# Reshaping a minibinder against an XRE family regulator

The starting design is a helical, 65-residue minibinder lying against an XRE family transcriptional regulator from Paenibacillaceae.

Target: MVSEMSYDSIQEIEIIRKRAAMVVALIELRESKGWTQAELARRAGMKQSAIARFESDTTAPRIDTIIRVAMALGVDLTLMPSDPSRNEQAAAAMV

Starting design: SKRIRKQLALILEELGYSKREAKLIASGIRNPRLQRDLFKYLLENSGMDEETFAKKWNAYLKEAQ

Here is the predicted structure of the unmutated complex.
């Protein structure tokens, strides 16, 4: 069963999971500052409805939207390289 | 449907996702193909044997129907 999982399905689920994790981190950052969605919208130069839609993650946001939200929250988006050899070793050790 | 999405979120919480993460992941699973593939994905990452995992999965989805 698992050996028949397609590359496209794995990739699609990983995208959904990783996007959800990013949105949650930004929501939690907003909440840690005591800001409402309306306050974040004001600081980001966005409508409150756009923040609500972003935080619902019902449609994939544009990268510009993500960057604007992050900037208003005082954080930068950073790319970290994946380490396939370490990840493969860690996955094998978790069995 | 809203019921299936709720049950998928509960399965994700059981597997260690936060309530908020589980809700967002479940909301992205919008078609039956992704639901089947989510089972395979979660089984591979759960550390459970397939029989045990399938029982939990089927119990949650049975409540959604």
């Amino acid at each position: 069963m698992v050996s028949e999982m397609s590359y496209d399905s794995i990739q699609e689920i990983e995208i959904i999971r990783k996007r959800a994790a990013m949105v949650v981190a930004l929501i939690e950052l907003r909440e840690s500052k005591g800001w409402t969605q309306a306050e974040l919208a004001r600081r980001a130069g966005m409508k409150q409805s756009a923040i609500a839609r972003f935080e619902s993650d019902t449609t994939a946001p544009r990268i510009d939207t993500i960057i604007r939200v992050a900037m208003a929250l005082g954080v930068d988006l950073t790319l970290m390289p994946s380490d396939p050899s370490r990840n493969e070793q860690a996955a094998a050790a978790m069995v | 449907s809203k019921r299936i999405r709720k049950q998928l979120a509960l399965i994700l919480e059981e597997l260690g996702y936060s309530k908020r993460e589980a809700k967002l992941i479940a909301s992205g699973i919008r078609n039956p193909r992704l639901q089947r593939d989510l089972f395979k994905y979660l089984l591979e990452n759960s550390g459970m044997d397939e029989e045990t995992f399938a029982k939990k999965w089927n119990a949650y989805l049975k409540e959604a129907q």

The binder's second helix lays Arg20, Glu21, Leu24 and Ile25 along the target helix spanning Arg17 to Glu31, with Leu24 also reaching the target loop at Ser56 and Asp57. Its third helix brings Leu34, Asp37, Leu38 and Tyr41 to the target's Ser9 to Glu14 stretch.

Every structure and effect on binding here is computed rather than measured. Each design mutates the best binder so far, called the parent sequence.

## Gly28Asn + Leu38Arg

Is this design a tighter or a looser binder than the parent sequence?

Result: Looser, by prediction. No reliable pose emerges, so the new contacts are unknown. Gly28 in helix 2 only grazed target Ile16, while Leu38 in helix 3 packed on target Ile13, a greasy partner that may suit arginine poorly.

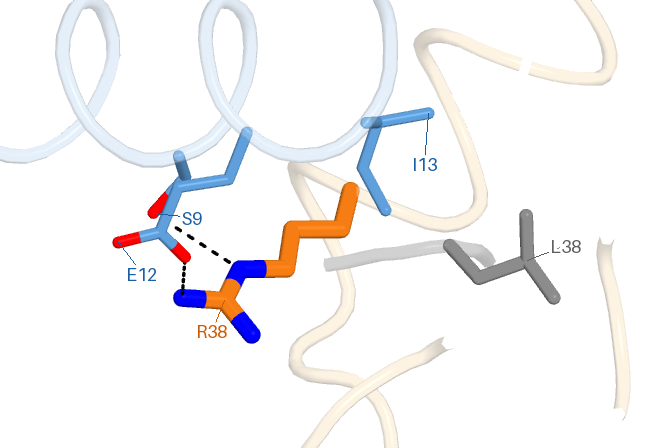
Leu38Arg near target Ser9, Glu12 and Ile13, with the old side chain gray, the new one orange and target residues blue. Dashes in these pictures mark polar contacts in a single prediction; the text follows the consensus of the predictions, so the two can differ.

## Tyr17Asp + Leu24Val

Would this pair change how the binder holds the target?

Result: No, predicted binding is essentially the same. Loop residue 17 trades packing on target Arg17 for a salt bridge to it. The shorter Val24 keeps target Ala20 and Asp57, exchanging Val23 and Ser56 for the target's Val24. The parent sequence stays.

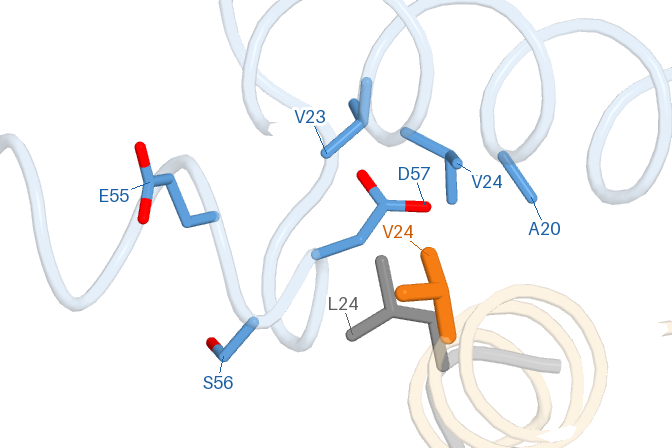
Leu24Val among target Ala20, Val23, Val24, Ser56 and Asp57.

## Ser27Gly + Gly28Gln

What's the verdict on these helix 2 mutations?

Result: Favourable: predicted binding improves. Position 27 hardly touches the target either way. Gln28, however, hydrogen-bonds to target Arg19 and the Thr59 backbone and packs on Ala60. Its long, polar side chain plausibly bridges a gap that glycine left open, though the mutations are not separated. Binder Lys23 gains target Asp57, while binder Arg30 and Asp37 lose hydrogen bonds. This design becomes the parent sequence.

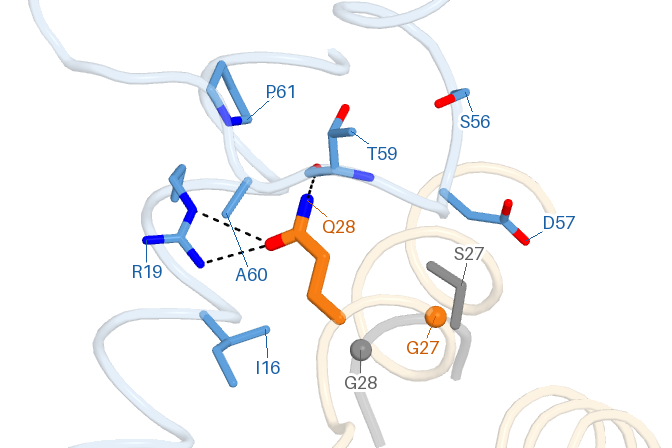
Gly28Gln and Ser27Gly beside target Ile16, Arg19, Asp57, Thr59 and Ala60.

## Glu21Leu + Trp57Phe

Is this an improvement or a regression in binding?

Result: Neither; it is predicted to perform on par. Leu21 packs on target Ala20, Ala21 and Val24, a nonpolar patch that glutamate hardly engaged. Position 57, in helix 4, makes no lasting contact. Binder Gln28 gives up target Arg19 for Ile16 and backbone bonds in the target loop. Neither mutation is kept.

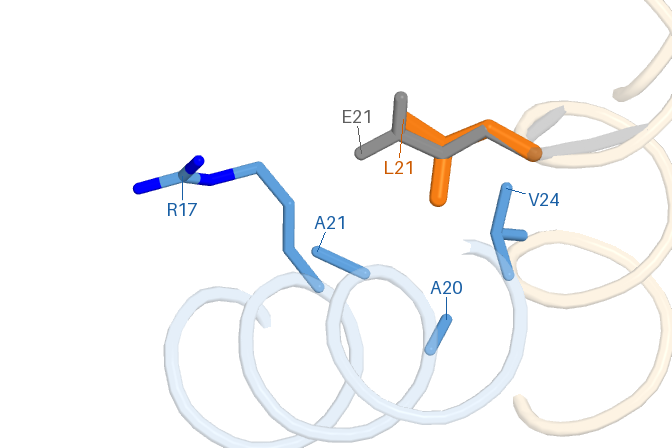
Glu21Leu facing target Arg17, Ala20, Ala21 and Val24.

## Asp37Leu + Leu38Phe

How does this helix 3 pair affect complex formation?

Result: Complex formation is predicted to be disfavoured. Residue 37 moves from target Met5 to Ser9, and Phe38 still rests on target Ile13. Binder Leu34 loses target Ser9 and Ile13, suggesting that larger neighbours disturb its fit.

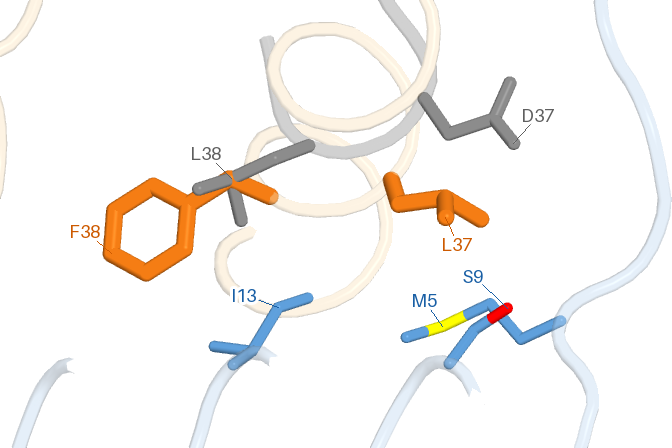
Asp37Leu and Leu38Phe with target Met5, Ser9 and Ile13.

## Ile25Thr + Leu34Tyr

Is binding increased, decreased or unchanged?

Result: Essentially unchanged, as modelled. The smaller Thr25 keeps target Arg17 but loses Ile16; Tyr34 keeps target Ser9 and Glu12 but loses Ile13. Gains elsewhere may compensate, including a salt bridge from binder Arg33 to target Asp8. The parent sequence stands.

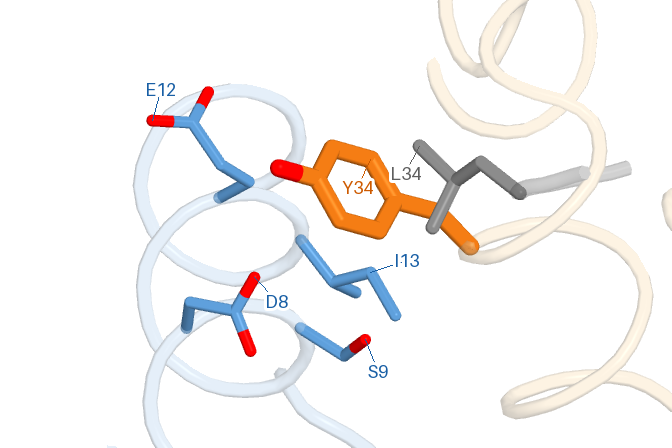
Leu34Tyr near target Asp8, Ser9, Glu12 and Ile13.

## Gly27Tyr + Asp37Trp

Do these aromatics make a tighter or a looser binder?

Result: Looser, the prediction says. Tyr27 packs on target Asp57, which glycine only brushed, and Trp37 adds target Ile13 to Met5. Yet the pose shifts and binder Tyr41 loses target Met5, so the rings may fit only by displacing the binder.

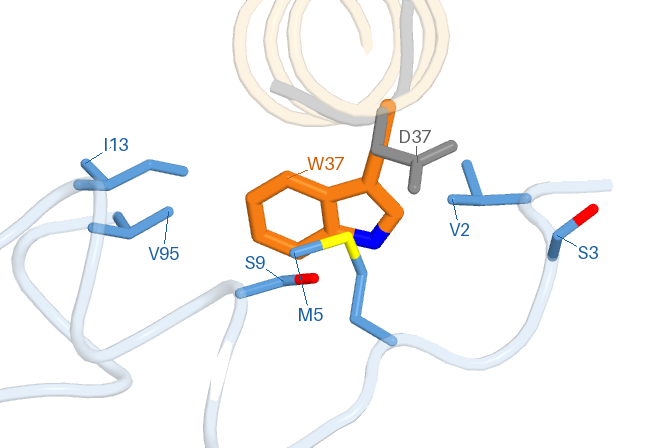
Asp37Trp near target Met5, Ser9 and Ile13.

## Glu21Leu + Leu24Phe

Would these helix 2 mutations alter binding?

Result: No, hardly at all in the prediction. Leu21 settles on target Ala20 and Ala21. Phe24 leaves Ala20 but spreads across the target's Val23, Val24, Ile27 and Glu55 to Asp57. Broader contact brings no evident benefit, and neither mutation is kept.

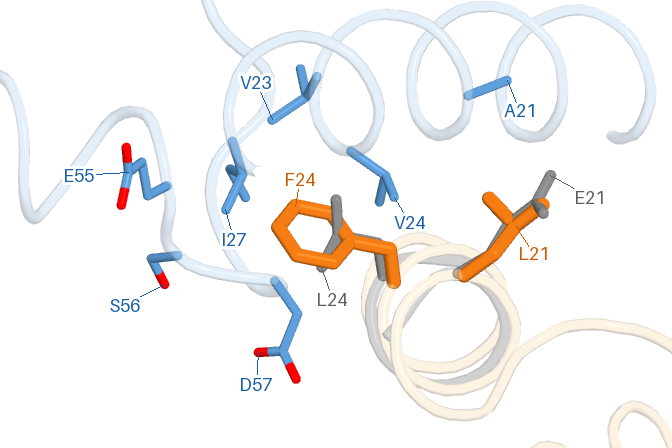
Leu24Phe and Glu21Leu against target Ala21, Val23, Val24, Ile27 and Asp57.

## Arg30Lys + Leu34Phe

What's the verdict here?

Result: Unfavourable, with much weaker predicted binding. Loop residue 30 only skims the target, before and after. Phe34 retains target Ser9 but loses Glu12 and Ile13, perhaps because a rigid ring follows this surface less well than leucine. Tyrosine was tolerated there alongside Ile25Thr, so ring shape cannot be the whole explanation.

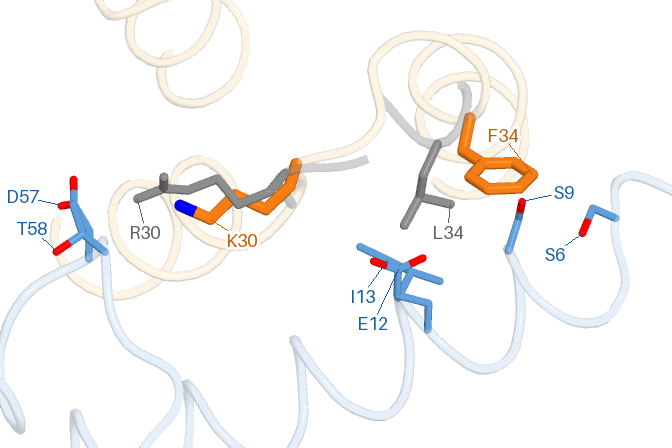
Leu34Phe and Arg30Lys with target Ser9, Glu12, Ile13, Asp57 and Thr58.

## Lys23His + Arg30Lys

Is this design an improvement or a regression?

Result: A predicted regression. Lys30 gains a hydrogen bond to the target's Thr58 backbone, but His23 in helix 2 nearly loses target Asp57. Shorter and mostly neutral, histidine may be a poorer partner than lysine for that acid.

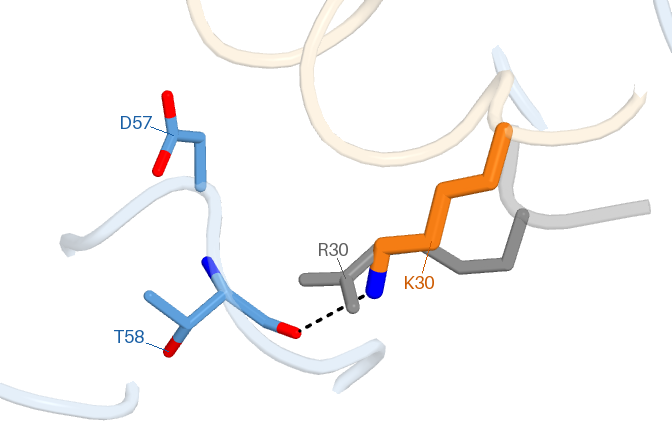
Arg30Lys beside target Asp57 and Thr58.

## Lys23Tyr + Leu34Tyr

What do these tyrosines do to complex formation?

Result: They are predicted to disfavour it. Tyr23 lets go of target Asp57. Tyr34 hydrogen-bonds to target Glu12 but abandons Ser9 and Ile13, and the pose moves. Since an earlier design tolerated Tyr34, losing Lys23 is a reasonable suspect.

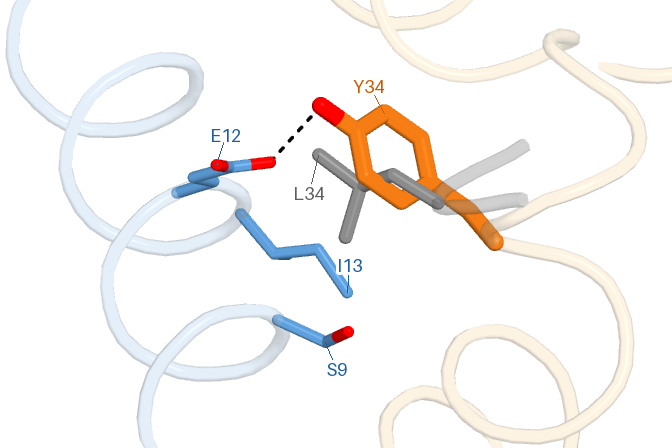
Leu34Tyr alongside target Ser9, Glu12 and Ile13.

## Glu21Trp + Ile25Trp

Does binding increase, decrease or stay unchanged?

Result: It is predicted to decrease. Trp21 packs on target Arg17 and Ala21, and Trp25 adds target Ile13 to Ile16 and Arg17. However, binder Leu24 loses target Ala20 and binder Gln28 loses target Ala60. Bulky rings a turn apart may prop helix 2 away.

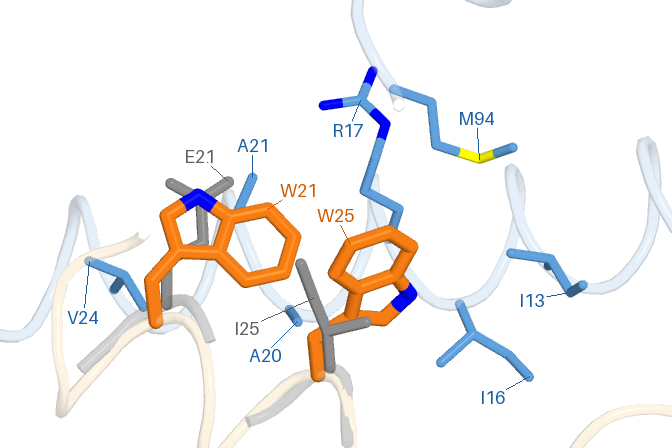
Ile25Trp and Glu21Trp over target Ile13, Ile16, Arg17 and Ala21.

## Glu21Ala + Leu34Asp

Is this design tighter or looser than the parent sequence?

Result: Far looser, by prediction. Ala21, like glutamate, makes only glancing contact. Asp34 largely withdraws from target Ser9, Glu12 and Ile13. A short acid is probably ill suited to covering isoleucine, and may be repelled by the glutamate.

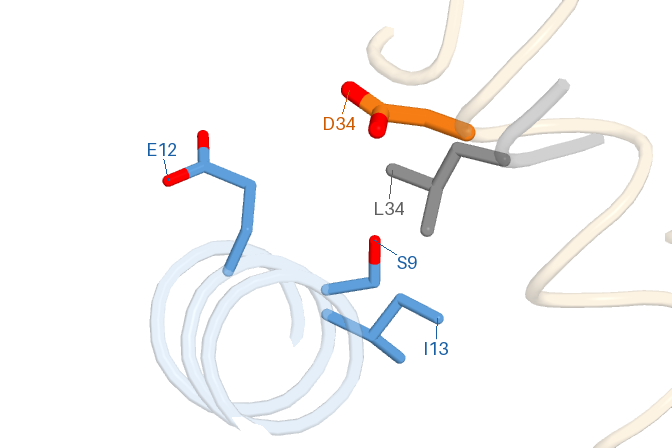
Leu34Asp opposite target Ser9, Glu12 and Ile13.

## Gln28Gly + Leu34Asp

Would this combination bind any differently?

Result: Yes, it is expected to bind much more weakly. Gly28 forfeits the hydrogen bonds to target Arg19 and Thr59 and the packing on Ala60. Asp34 hydrogen-bonds to target Ser9 but gives up leucine's packing. Both Asp34 designs fare badly, which casts suspicion on that mutation and leaves the cost of Gly28 uncertain.

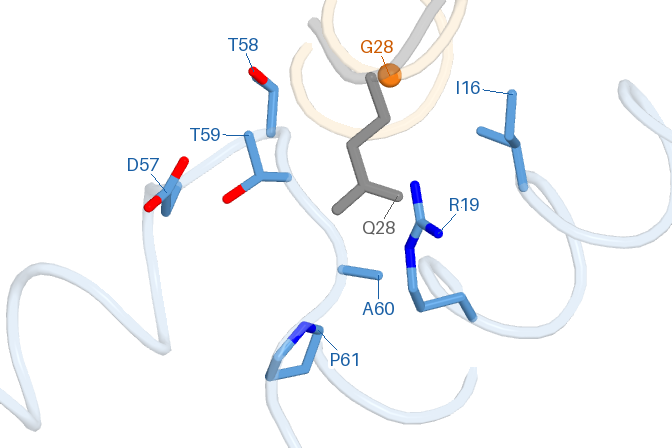
Gln28Gly near target Ile16, Arg19, Thr59 and Ala60.

## Ile11Phe + Glu21Leu

What's the verdict on this pairing?

Result: Favourable: predicted binding improves greatly. Leu21 again covers target Ala20, Ala21 and Val24, while position 11 in helix 1 has no persistent target contact before or after. The pose shifts: binder Gln28 trades target Arg19 and Ala60 for Ile16 and the Asp57 backbone, and binder Arg30 bonds to the target's Thr58 backbone.

Glu21Leu gave no gain with other partners, so it cannot take sole credit. Phe11 may adjust the binder's own packing, though the contacts do not establish this. This design becomes the parent sequence.

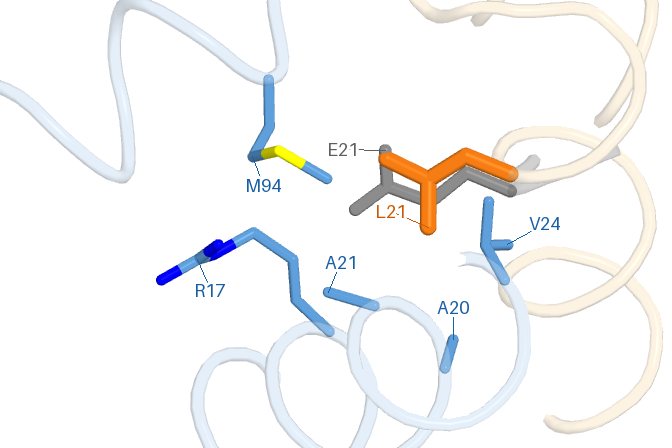
Glu21Leu set against target Arg17, Ala20, Ala21 and Val24.

## Leu15Tyr + Gly16Gln

Is this an improvement or a regression?

Result: A large predicted regression. Position 15, ending helix 1, stays off the target, and loop residue 16 loses only a faint touch on target Val95. Binder Gln28 swaps target Ile16 and Asp57 for Arg19. These contacts explain little; glycine may allow a turn that other residues strain.

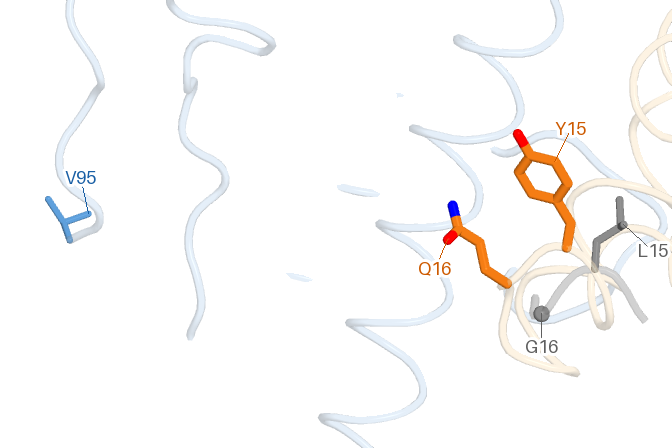
Gly16Gln and Leu15Tyr with target Val95.

## Gly16Phe + Asp37Tyr

What happens to complex formation with these mutations?

Result: It is predicted to be strongly disfavoured, and no pose can be trusted. The design again replaces the loop glycine, and also removes Asp37, which hydrogen-bonded to target Ser9 and packed on Ile13. Either could be responsible.

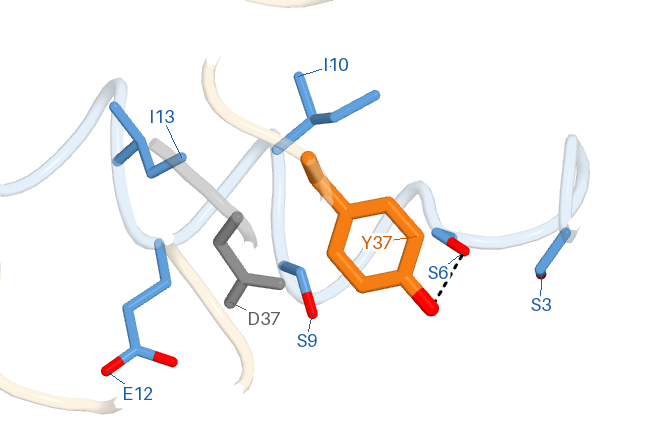
Asp37Tyr near target Ser9, Ile10, Glu12 and Ile13.

## What this target wants from a binder

The best design carries Ile11Phe + Glu21Leu + Ser27Gly + Gly28Gln. It is predicted to bind far better than the start, with a confidently modelled interface.

Final design: SKRIRKQLALFLEELGYSKRLAKLIAGQIRNPRLQRDLFKYLLENSGMDEETFAKKWNAYLKEAQ

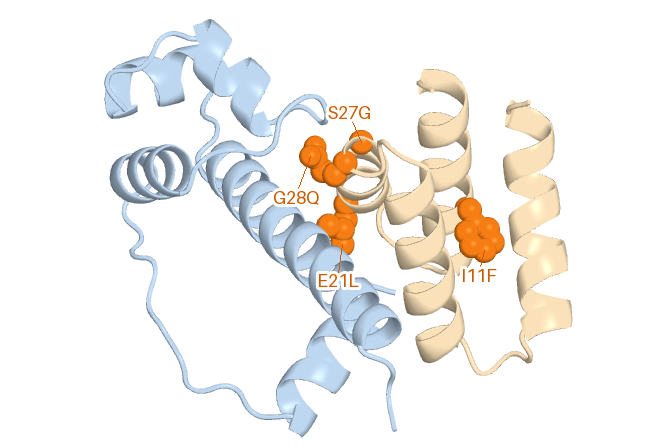
The whole final complex, target pale blue and binder pale orange, with side chains that differ from the start as orange spheres.

On binder helix 2, the predictions favour moderately sized hydrophobic residues: Leu21, paired with Phe11, over target Ala20, Ala21 and Val24, then Leu24 on target Val23 and Ile25 on target Arg17. Positions 24 and 25 tolerate some variation. Long polar side chains serve the edges: binder Arg20 forms a salt bridge with target Glu31, while binder Lys23, Gln28 and Arg30 engage the target loop at Asp57 and Thr58.

On helix 3, they favour keeping Leu34, a small polar Asp37 for target Ser9, Leu38 against target Ile13, and Tyr41, which hydrogen-bonds to target Glu14 and Arg17.

They argue against an acid at binder position 34, arginine at 38, bulky residues at 37, paired tryptophans at 21 and 25, and replacing Gly16 or Lys23. Because the mutations came in pairs, each of these warnings is an inference.